User: The target is an excisionase-family DNA binding domain-containing protein from Pelosinus propionicus DSM 13327.

Target sequence: MPIKSPFLNVKETAEYLNIPLSRAAWAVGGIKFPAIQFGSHWRIHKEKLDEWVKENPAFLAELRAPLRGREQHGD

Starting antibody heavy (HC) and light (LC) variable domains, each numbered sequentially: VH: QVQLKESGPGLVAPSQSLSITCTVSGFSLTRSGVSWIRQPPGKGLEWLGVISPVDITLYNSAFLSRLSISKDNSKSQVFLKMNSLQTDDTAIYYCVRYEEGAGAVWGAGTTVTVSS VL: DVLMTQTPLSLPVSLGDQASISCRSSQSLLESDGDNKLEWYLQKPGQSPQLLIYKASNRASGVPDRFSGSGSGTDFTLKINRVEAEDLGLYYCFQTVSDSATFGGGTKLEIK

A model of the two together, with the target as the first chain:
Amino acid sequence: MPIKSPFLNVKETAEYLNIPLSRAAWAVGGIKFPAIQFGSHWRIHKEKLDEWVKENPAFLAELRAPLRGREQHGD
Amino acid sequence: QVQLKESGPGLVAPSQSLSITCTVSGFSLTRSGVSWIRQPPGKGLEWLGVISPVDITLYNSAFLSRLSISKDNSKSQVFLKMNSLQTDDTAIYYCVRYEEGAGAVWGAGTTVTVSS
Amino acid sequence: DVLMTQTPLSLPVSLGDQASISCRSSQSLLESDGDNKLEWYLQKPGQSPQLLIYKASNRASGVPDRFSGSGSGTDFTLKINRVEAEDLGLYYCFQTVSDSATFGGGTKLEIK
């Protein structure tokens, strides 16, 4: 059985959490977020991210919330 | 001003353990990770490992069995420990803080010589 | 482990020359986000290394535009358009696609 990396990149994290990429990029710099700076980019520890999700439901809900005042094509 | 300063033993006998302390200032270890890199004399750079603000670590696979990185946030210190030293572990050891888009800030390095 | 092979080992130049340094990896550095996890560093004589290029082609803050990076996958190039005296030193490529990051062996840019 091949060993998978225990880490995600920022794009994979956004997909995993079902949030926009820009919000994932913002979140990785947050205090206690399970990310590691690795050269010029971020790695996110997947198992610790699962723990973080359980411990931070209000913050995750805010990351998923629609943008207030956003202009969309249904303008 | 961001600074990193390594302090190590200088001379160590083979088979002994290395302990190096990186003392940081101008940033918090709760917000930024620290990497360790070494440069043997007349040779290239060798990445050793990294510790994140939340104590997640990665290590160079060649060193995985004998290397550990830890820290003390309240003292602004990061620690490198390497067991079972041999003469080819002689190098300048650096701690490095990576800053998004601005590059990296390196300590001046500390020389460790492994010799009988 | 990802092996990083730099060529040439030594690159003698005259000031004002163009210089080109190659880095080849044993596996692709391109991740699912479309970014190559390849960086270039310069170590000037008597100094600590400094970041020049990240994501294969992005210049780090404060790096002159005479430096450019190109390539994708396994083959990468650093170019210096007009070499200046401050550009002399050791150049390294560096991968962070694997959990065990590795540097290339280095290229010494020096005066003929």

Model: All structures and binding effects discussed here are computed predictions rather than measurements.

User: What happens with HC Tyr98Phe/LC Asp99Glu? HC Tyr98 rests against target Gly39, while LC Asp99 hydrogen-bonds to target Ser5 and touches Phe7.

Model: The design scores below the parent sequence. HC Phe98 keeps its contact, but LC Glu99 lies against target Pro6 and Phe7 without the Ser5 bond, perhaps because it is too long.

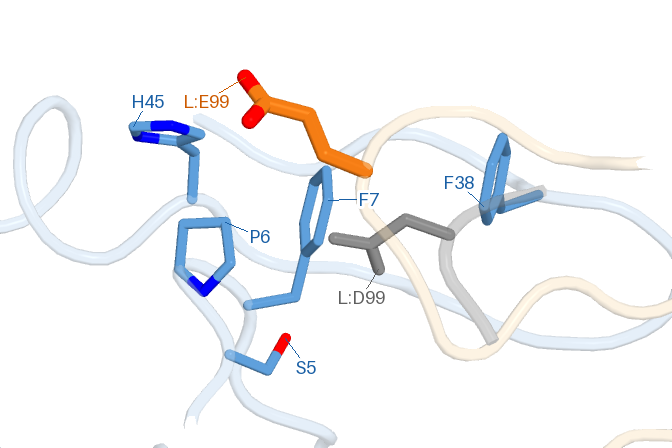
LC Asp99Glu near target Ser5, Pro6 and Phe7, with the old side chain gray, the new one orange and target residues blue. These views use one predicted model apiece and draw its polar contacts as dashes; the text follows the consensus of the predictions, so the two can differ.

User: What about HC Ser52Glu/Tyr98Glu? These positions touch target Ile36 and Gly39, respectively.

Model: The calculation strongly disfavors it, and yields no reliable complex. Two new carboxylates may be poorly accommodated against this uncharged surface.

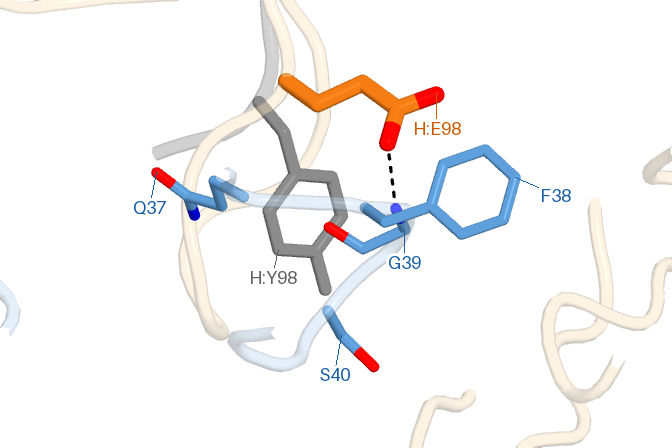
HC Tyr98Glu with target Gln37, Phe38, Gly39 and Ser40.

User: Take HC Tyr98Asn/LC Asp33Tyr. The tyrosine meets target Gly39, and the aspartate lies against target Asn9 and Lys11.

Model: This is far inferior by the score. Its placement on the target is uncertain, so contacts cannot explain the result.

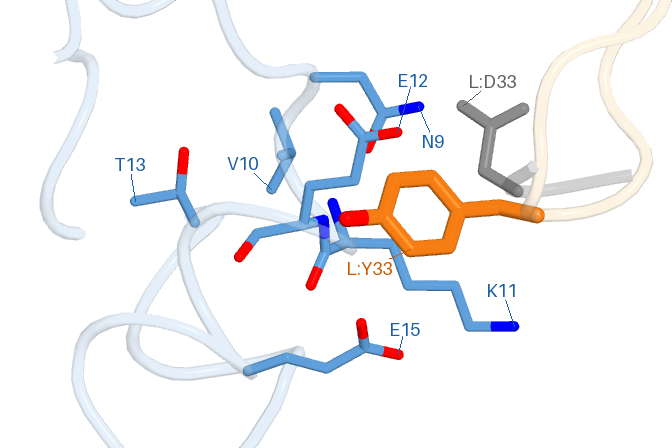
LC Asp33Tyr, laid onto the parent sequence's pose, near target Asn9, Lys11 and Glu12.

User: How does LC Ser32Lys/Val97Tyr fare? The serine hydrogen-bonds to target Asn9 and Glu12, and the valine's backbone bonds to target Arg43.

Model: It is predicted to diminish binding sharply, with no dependable binding geometry. Either larger side chain could crowd out those hydrogen bonds.

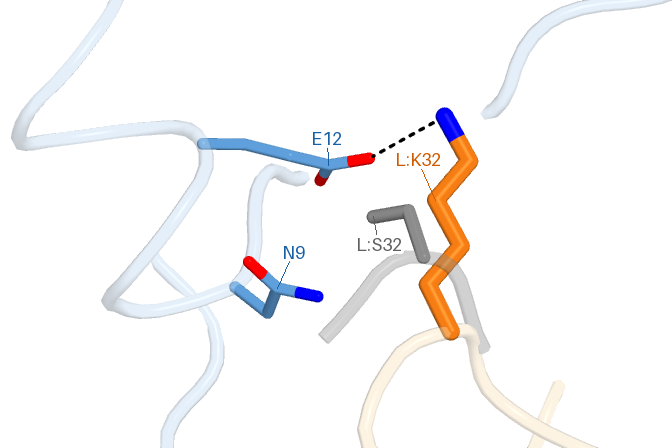
LC Ser32Lys beside target Asn9 and Glu12.

User: And HC Val54Ile/Leu58Met, in CDR-H2? The valine touches target Lys32, and the leucine touches target Phe7 and Phe38.

Model: The calculation favors this design, which becomes the parent sequence. Both positions keep their partners, while HC Ile54 adds target Pro34 and HC Met58 adds target Ile36. A slightly larger branch and a flexible methionine probably cover the hydrophobic patch more fully. Elsewhere, the LC Ser32 backbone gains a bond to target Lys11, and LC Asp33 loses target Asn9.

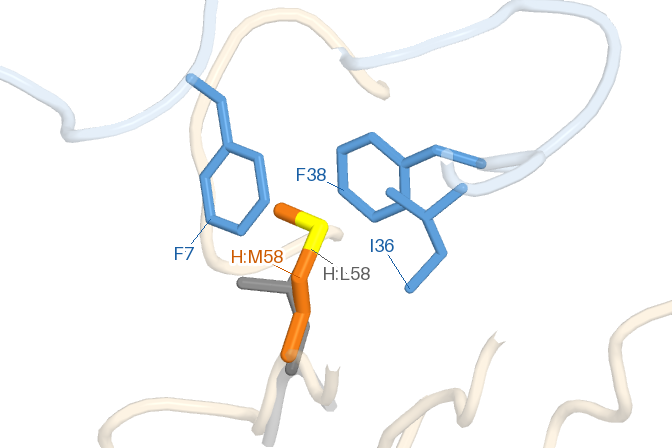
HC Leu58Met among target Phe7, Ile36 and Phe38.

User: Consider HC Arg31Ile/LC Thr96Trp. The arginine grazes target Ile31. The threonine contacts target Phe38 and bonds to Arg43 through its backbone.

Model: It scores far below the parent sequence. HC Ile31 has no lasting contact. LC Trp96 keeps the backbone bond and spreads across target Ile36, Gln37, Phe38, His41 and Arg43. However, HC Met58 loses target Phe38, and LC Ser32 loses its bonds to target Asn9 and Glu12. The bulky ring may gain contacts by displacing better ones.

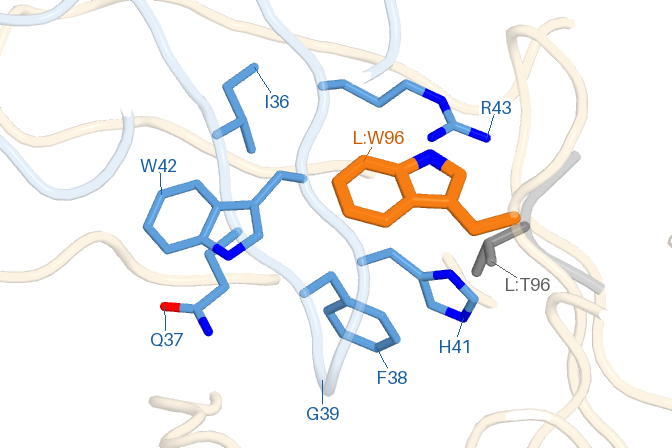
LC Thr96Trp near target Ile36, Gln37, Phe38, His41 and Arg43.

User: What of HC Tyr98Glu/LC Thr96Val? The tyrosine now touches target Gln37 and Gly39, and the threonine meets target Phe38 and Arg43.

Model: The pair is heavily disfavored by the calculation. HC Glu98 touches target Phe38 and bonds to the Gly39 backbone, while LC Val96 keeps threonine's contacts and adds target His41. HC Met58 loses target Ile36. A charge beside a phenyl ring may be costly, though the valine could also contribute.

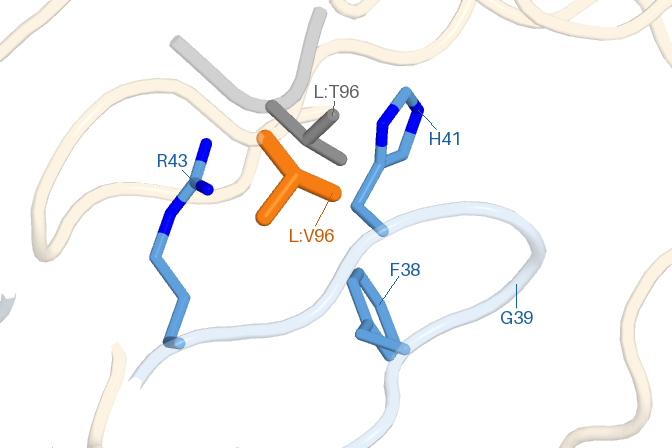
LC Thr96Val with target Phe38, Gly39, His41 and Arg43.

User: How about HC Ile51Phe/LC Asp33Tyr? The isoleucine only brushes target Ile36, and the aspartate sits against target Lys11.

Model: Predicted binding drops steeply, and no trustworthy pose emerges. Both designs containing LC Tyr33 behave this way, which casts suspicion on it without isolating it.

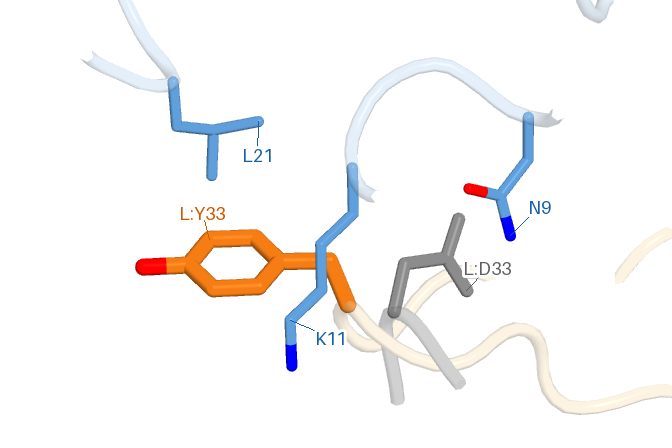
LC Asp33Tyr near target Asn9, Lys11 and Leu21.

User: What does HC Arg31Asn/LC Asp33Leu do? The old residues skim target Ile31 and contact target Lys11, respectively.

Model: By the score, it is greatly inferior. HC Asn31 makes no stable contact, and LC Leu33 moves to target Leu21. LC Glu31 loses its hydrogen bond to target Asn9 and its salt bridge to Arg43, which pairs with LC Asp99 instead. A small acidic residue beside target Lys11 may help position CDR-L1, as neither leucine nor tyrosine could.

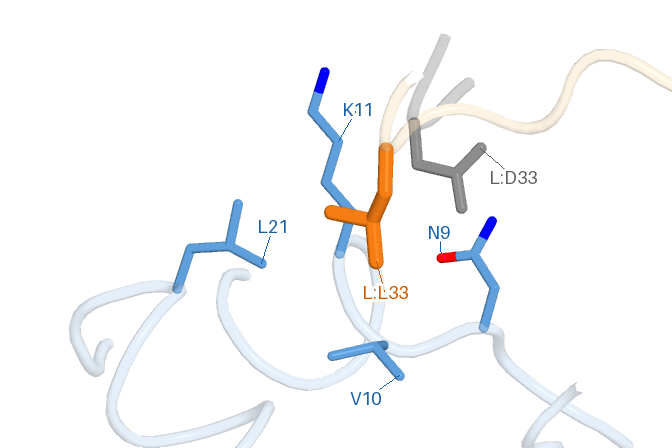
LC Asp33Leu with target Asn9, Val10, Lys11 and Leu21.

User: Take LC Tyr54Arg/Ser98Tyr. The framework tyrosine has only a faint contact with target Ser40, as does the serine with target Phe38.

Model: This scores below the parent sequence. LC Arg54 settles against target Ser40, and the LC Tyr98 backbone bonds to target Arg43. These added contacts leave the decline unexplained.

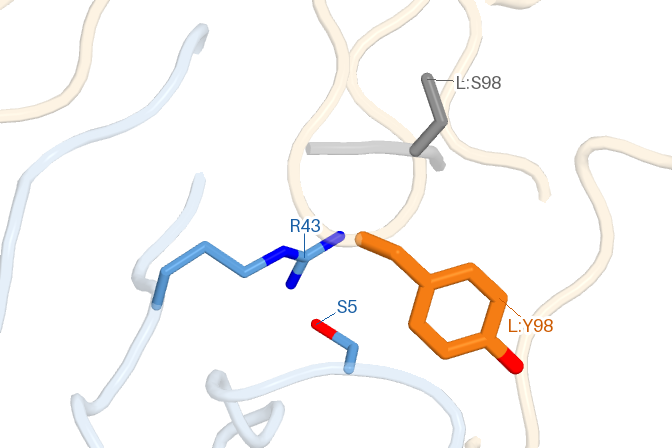
LC Ser98Tyr near target Ser5 and Arg43.

User: And LC Ser98Ala/Asp99Tyr? The serine brushes target Phe38, while the aspartate bonds to target Ser5 and touches Phe7.

Model: These substitutions are predicted to diminish binding. LC Ala98 remains marginal, and LC Tyr99 trades both partners for target Pro6. Like glutamate, tyrosine forfeits the Ser5 bond, suggesting that aspartate's short reach suits this site.

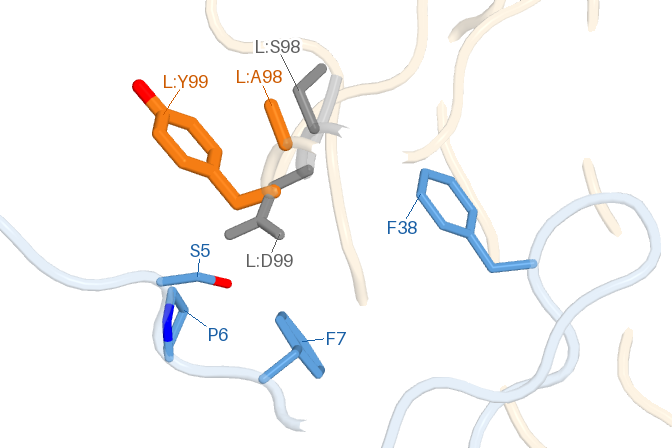
LC Ser98Ala/Asp99Tyr with target Ser5, Pro6, Phe7 and Phe38.

User: What about HC Ile54Phe/Tyr98Phe? The isoleucine lies against target Lys32 and Pro34, and the tyrosine against target Gln37 and Gly39.

Model: The calculation strongly disfavors the design and cannot place it reliably. HC Phe98 is compatible with a defined pose in the first design, so the ring at HC 54 may be too large for its site.

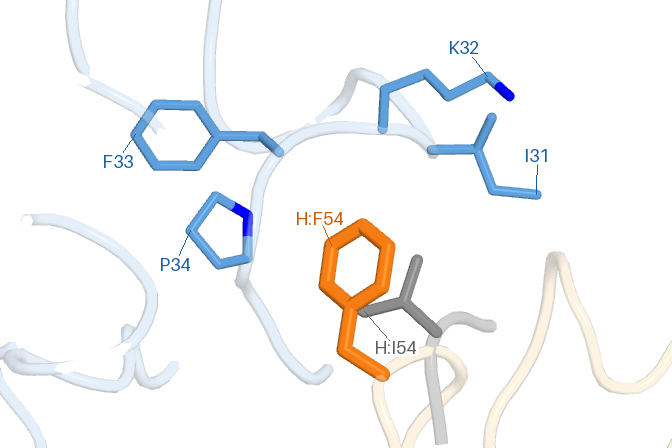
HC Ile54Phe beside target Ile31, Lys32, Phe33 and Pro34.

User: Consider LC Glu31Met/Lys37Ser. The glutamate hydrogen-bonds to target Asn9 and forms a salt bridge with Arg43. The lysine touches target His41.

Model: It is inferior by the score. LC Ser37 gains a hydrogen bond to target His41, but LC Met31 only grazes the glutamate's partners. LC Ser32 also loses its bond to target Glu12, and LC Glu39 a bond to target Ser40. Removing the carboxylate plausibly loosens this polar network.

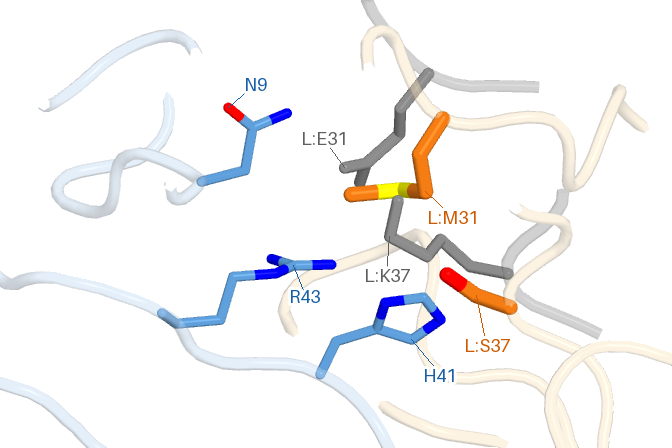
LC Glu31Met/Lys37Ser with target Asn9, His41 and Arg43.

User: How does HC Tyr98Phe/LC Tyr54Ile fare? The HC tyrosine contacts target Gln37 and Gly39, and the LC tyrosine lightly touches target Ser40.

Model: The design scores below the parent sequence. LC Ile54 rests against target Ser40, while HC Phe98 keeps target Gly39 but loses Gln37. Every design replacing HC Tyr98 does worse, hinting that both ring and hydroxyl matter, though each carries a second substitution.

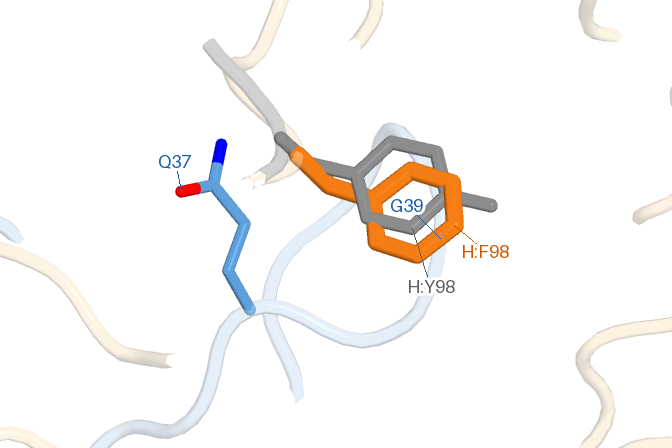
HC Tyr98Phe next to target Gln37 and Gly39.

User: And HC Ile54Val/LC Tyr54Phe? The isoleucine touches target Lys32 and Pro34, and the tyrosine skims target Ser40.

Model: The score is essentially unchanged, and the parent sequence stays. HC Val54 gives up target Pro34, while LC Phe54 makes firmer contact with target Ser40. Unless these effects cancel, HC Met58 probably supplies most of the earlier CDR-H2 gain.

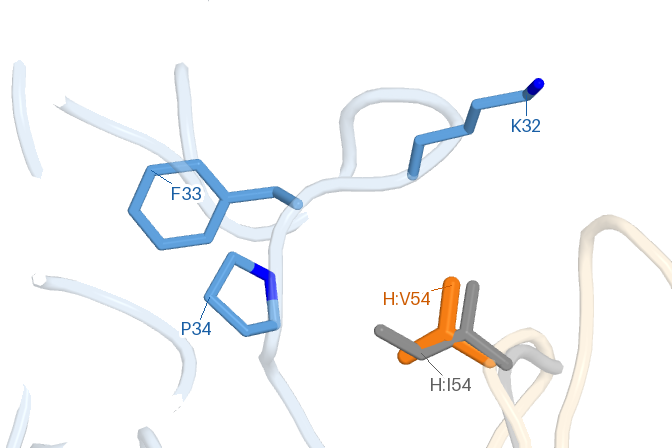
HC Ile54Val with target Lys32, Phe33 and Pro34.

User: What happens with LC Val97Ile/Ala101Gly? The valine's backbone bonds to target Arg43, and the alanine touches target Phe38.

Model: This is predicted to boost binding and is carried forward as the parent sequence. Both new residues only brush those partners. LC Glu31 gains close contact with target Asn9, but LC Ser32 loses its backbone bond to target Lys11, and LC Lys37 approaches the like-charged target Arg43. The contacts do not readily explain the gain, though glycine might let CDR-L3 relax.

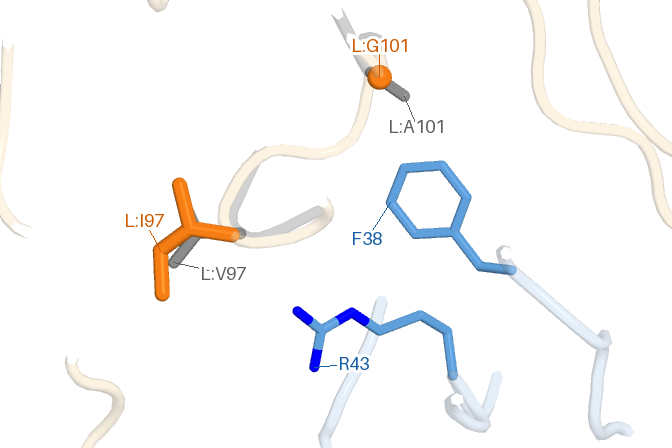
LC Val97Ile/Ala101Gly near target Phe38 and Arg43.

User: What about HC Thr30Asn/Glu100Asn? The threonine has no consistent target contact, and the glutamate grazes target Gln37 and Trp42.

Model: The design is superior by the score and becomes the parent sequence. HC Asn30 only skims target Ile31, whereas HC Asn100 hydrogen-bonds to target Gln37. Pairing two neutral amides is the likelier source of the gain, although neither substitution appears alone.

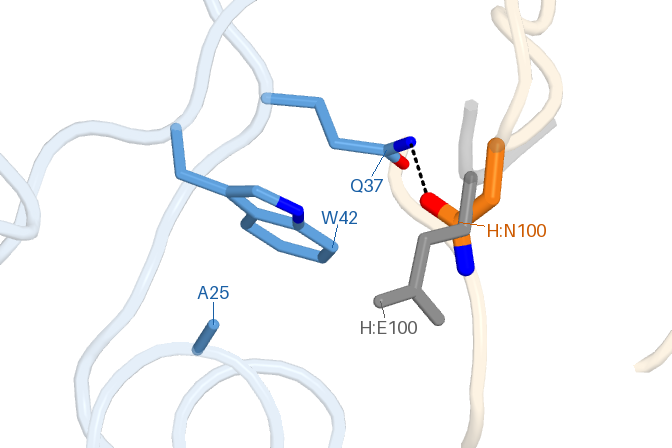
HC Glu100Asn with target Ala25, Gln37 and Trp42.

User: Which design is best overall?

Model: That last one, which scores far above the start and has a confidently predicted interface. It carries HC Thr30Asn/Val54Ile/Leu58Met/Glu100Asn and LC Val97Ile/Ala101Gly.

Its sequence is: VH: QVQLKESGPGLVAPSQSLSITCTVSGFSLNRSGVSWIRQPPGKGLEWLGVISPIDITMYNSAFLSRLSISKDNSKSQVFLKMNSLQTDDTAIYYCVRYENGAGAVWGAGTTVTVSS VL: DVLMTQTPLSLPVSLGDQASISCRSSQSLLESDGDNKLEWYLQKPGQSPQLLIYKASNRASGVPDRFSGSGSGTDFTLKINRVEAEDLGLYYCFQTISDSGTFGGGTKLEIK

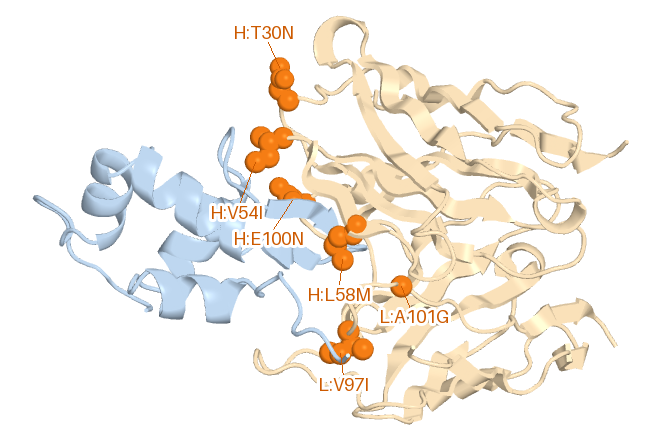
The final complex, with the target pale blue, the binder pale orange and side chains that differ from the start as orange spheres.

User: What does this target want from a binder?

Model: The predictions favor moderately sized hydrophobic side chains over target Phe7, Pro34, Ile36 and Phe38: methionine at HC 58, isoleucine or valine at HC 54, and the retained HC Val50 and Ile56, supported by framework HC Trp47. Along target Gln37 and Gly39, they favor HC Tyr98 and a neutral hydrogen-bonding partner, HC Asn100.

The light chain supplies most of the polar contacts. The favored set pairs LC Glu31 with target Arg43, LC Ser32 with target Asn9 and Glu12, LC Asp33 with target Lys11, LC Glu39 with target Ser40, and LC Asp99 with target Ser5. A compact LC Thr96 fits against target Phe38 and bonds to Arg43 through its backbone.

Judging from paired substitutions, the predictions argue against aromatic bulk at HC 54 or LC 33, 96 and 97, new acids at HC 52 or 98, and removing the acids at LC 31, 33 and 99. Extra contacts tend not to help when they come at the cost of the existing hydrogen bonds and salt bridge.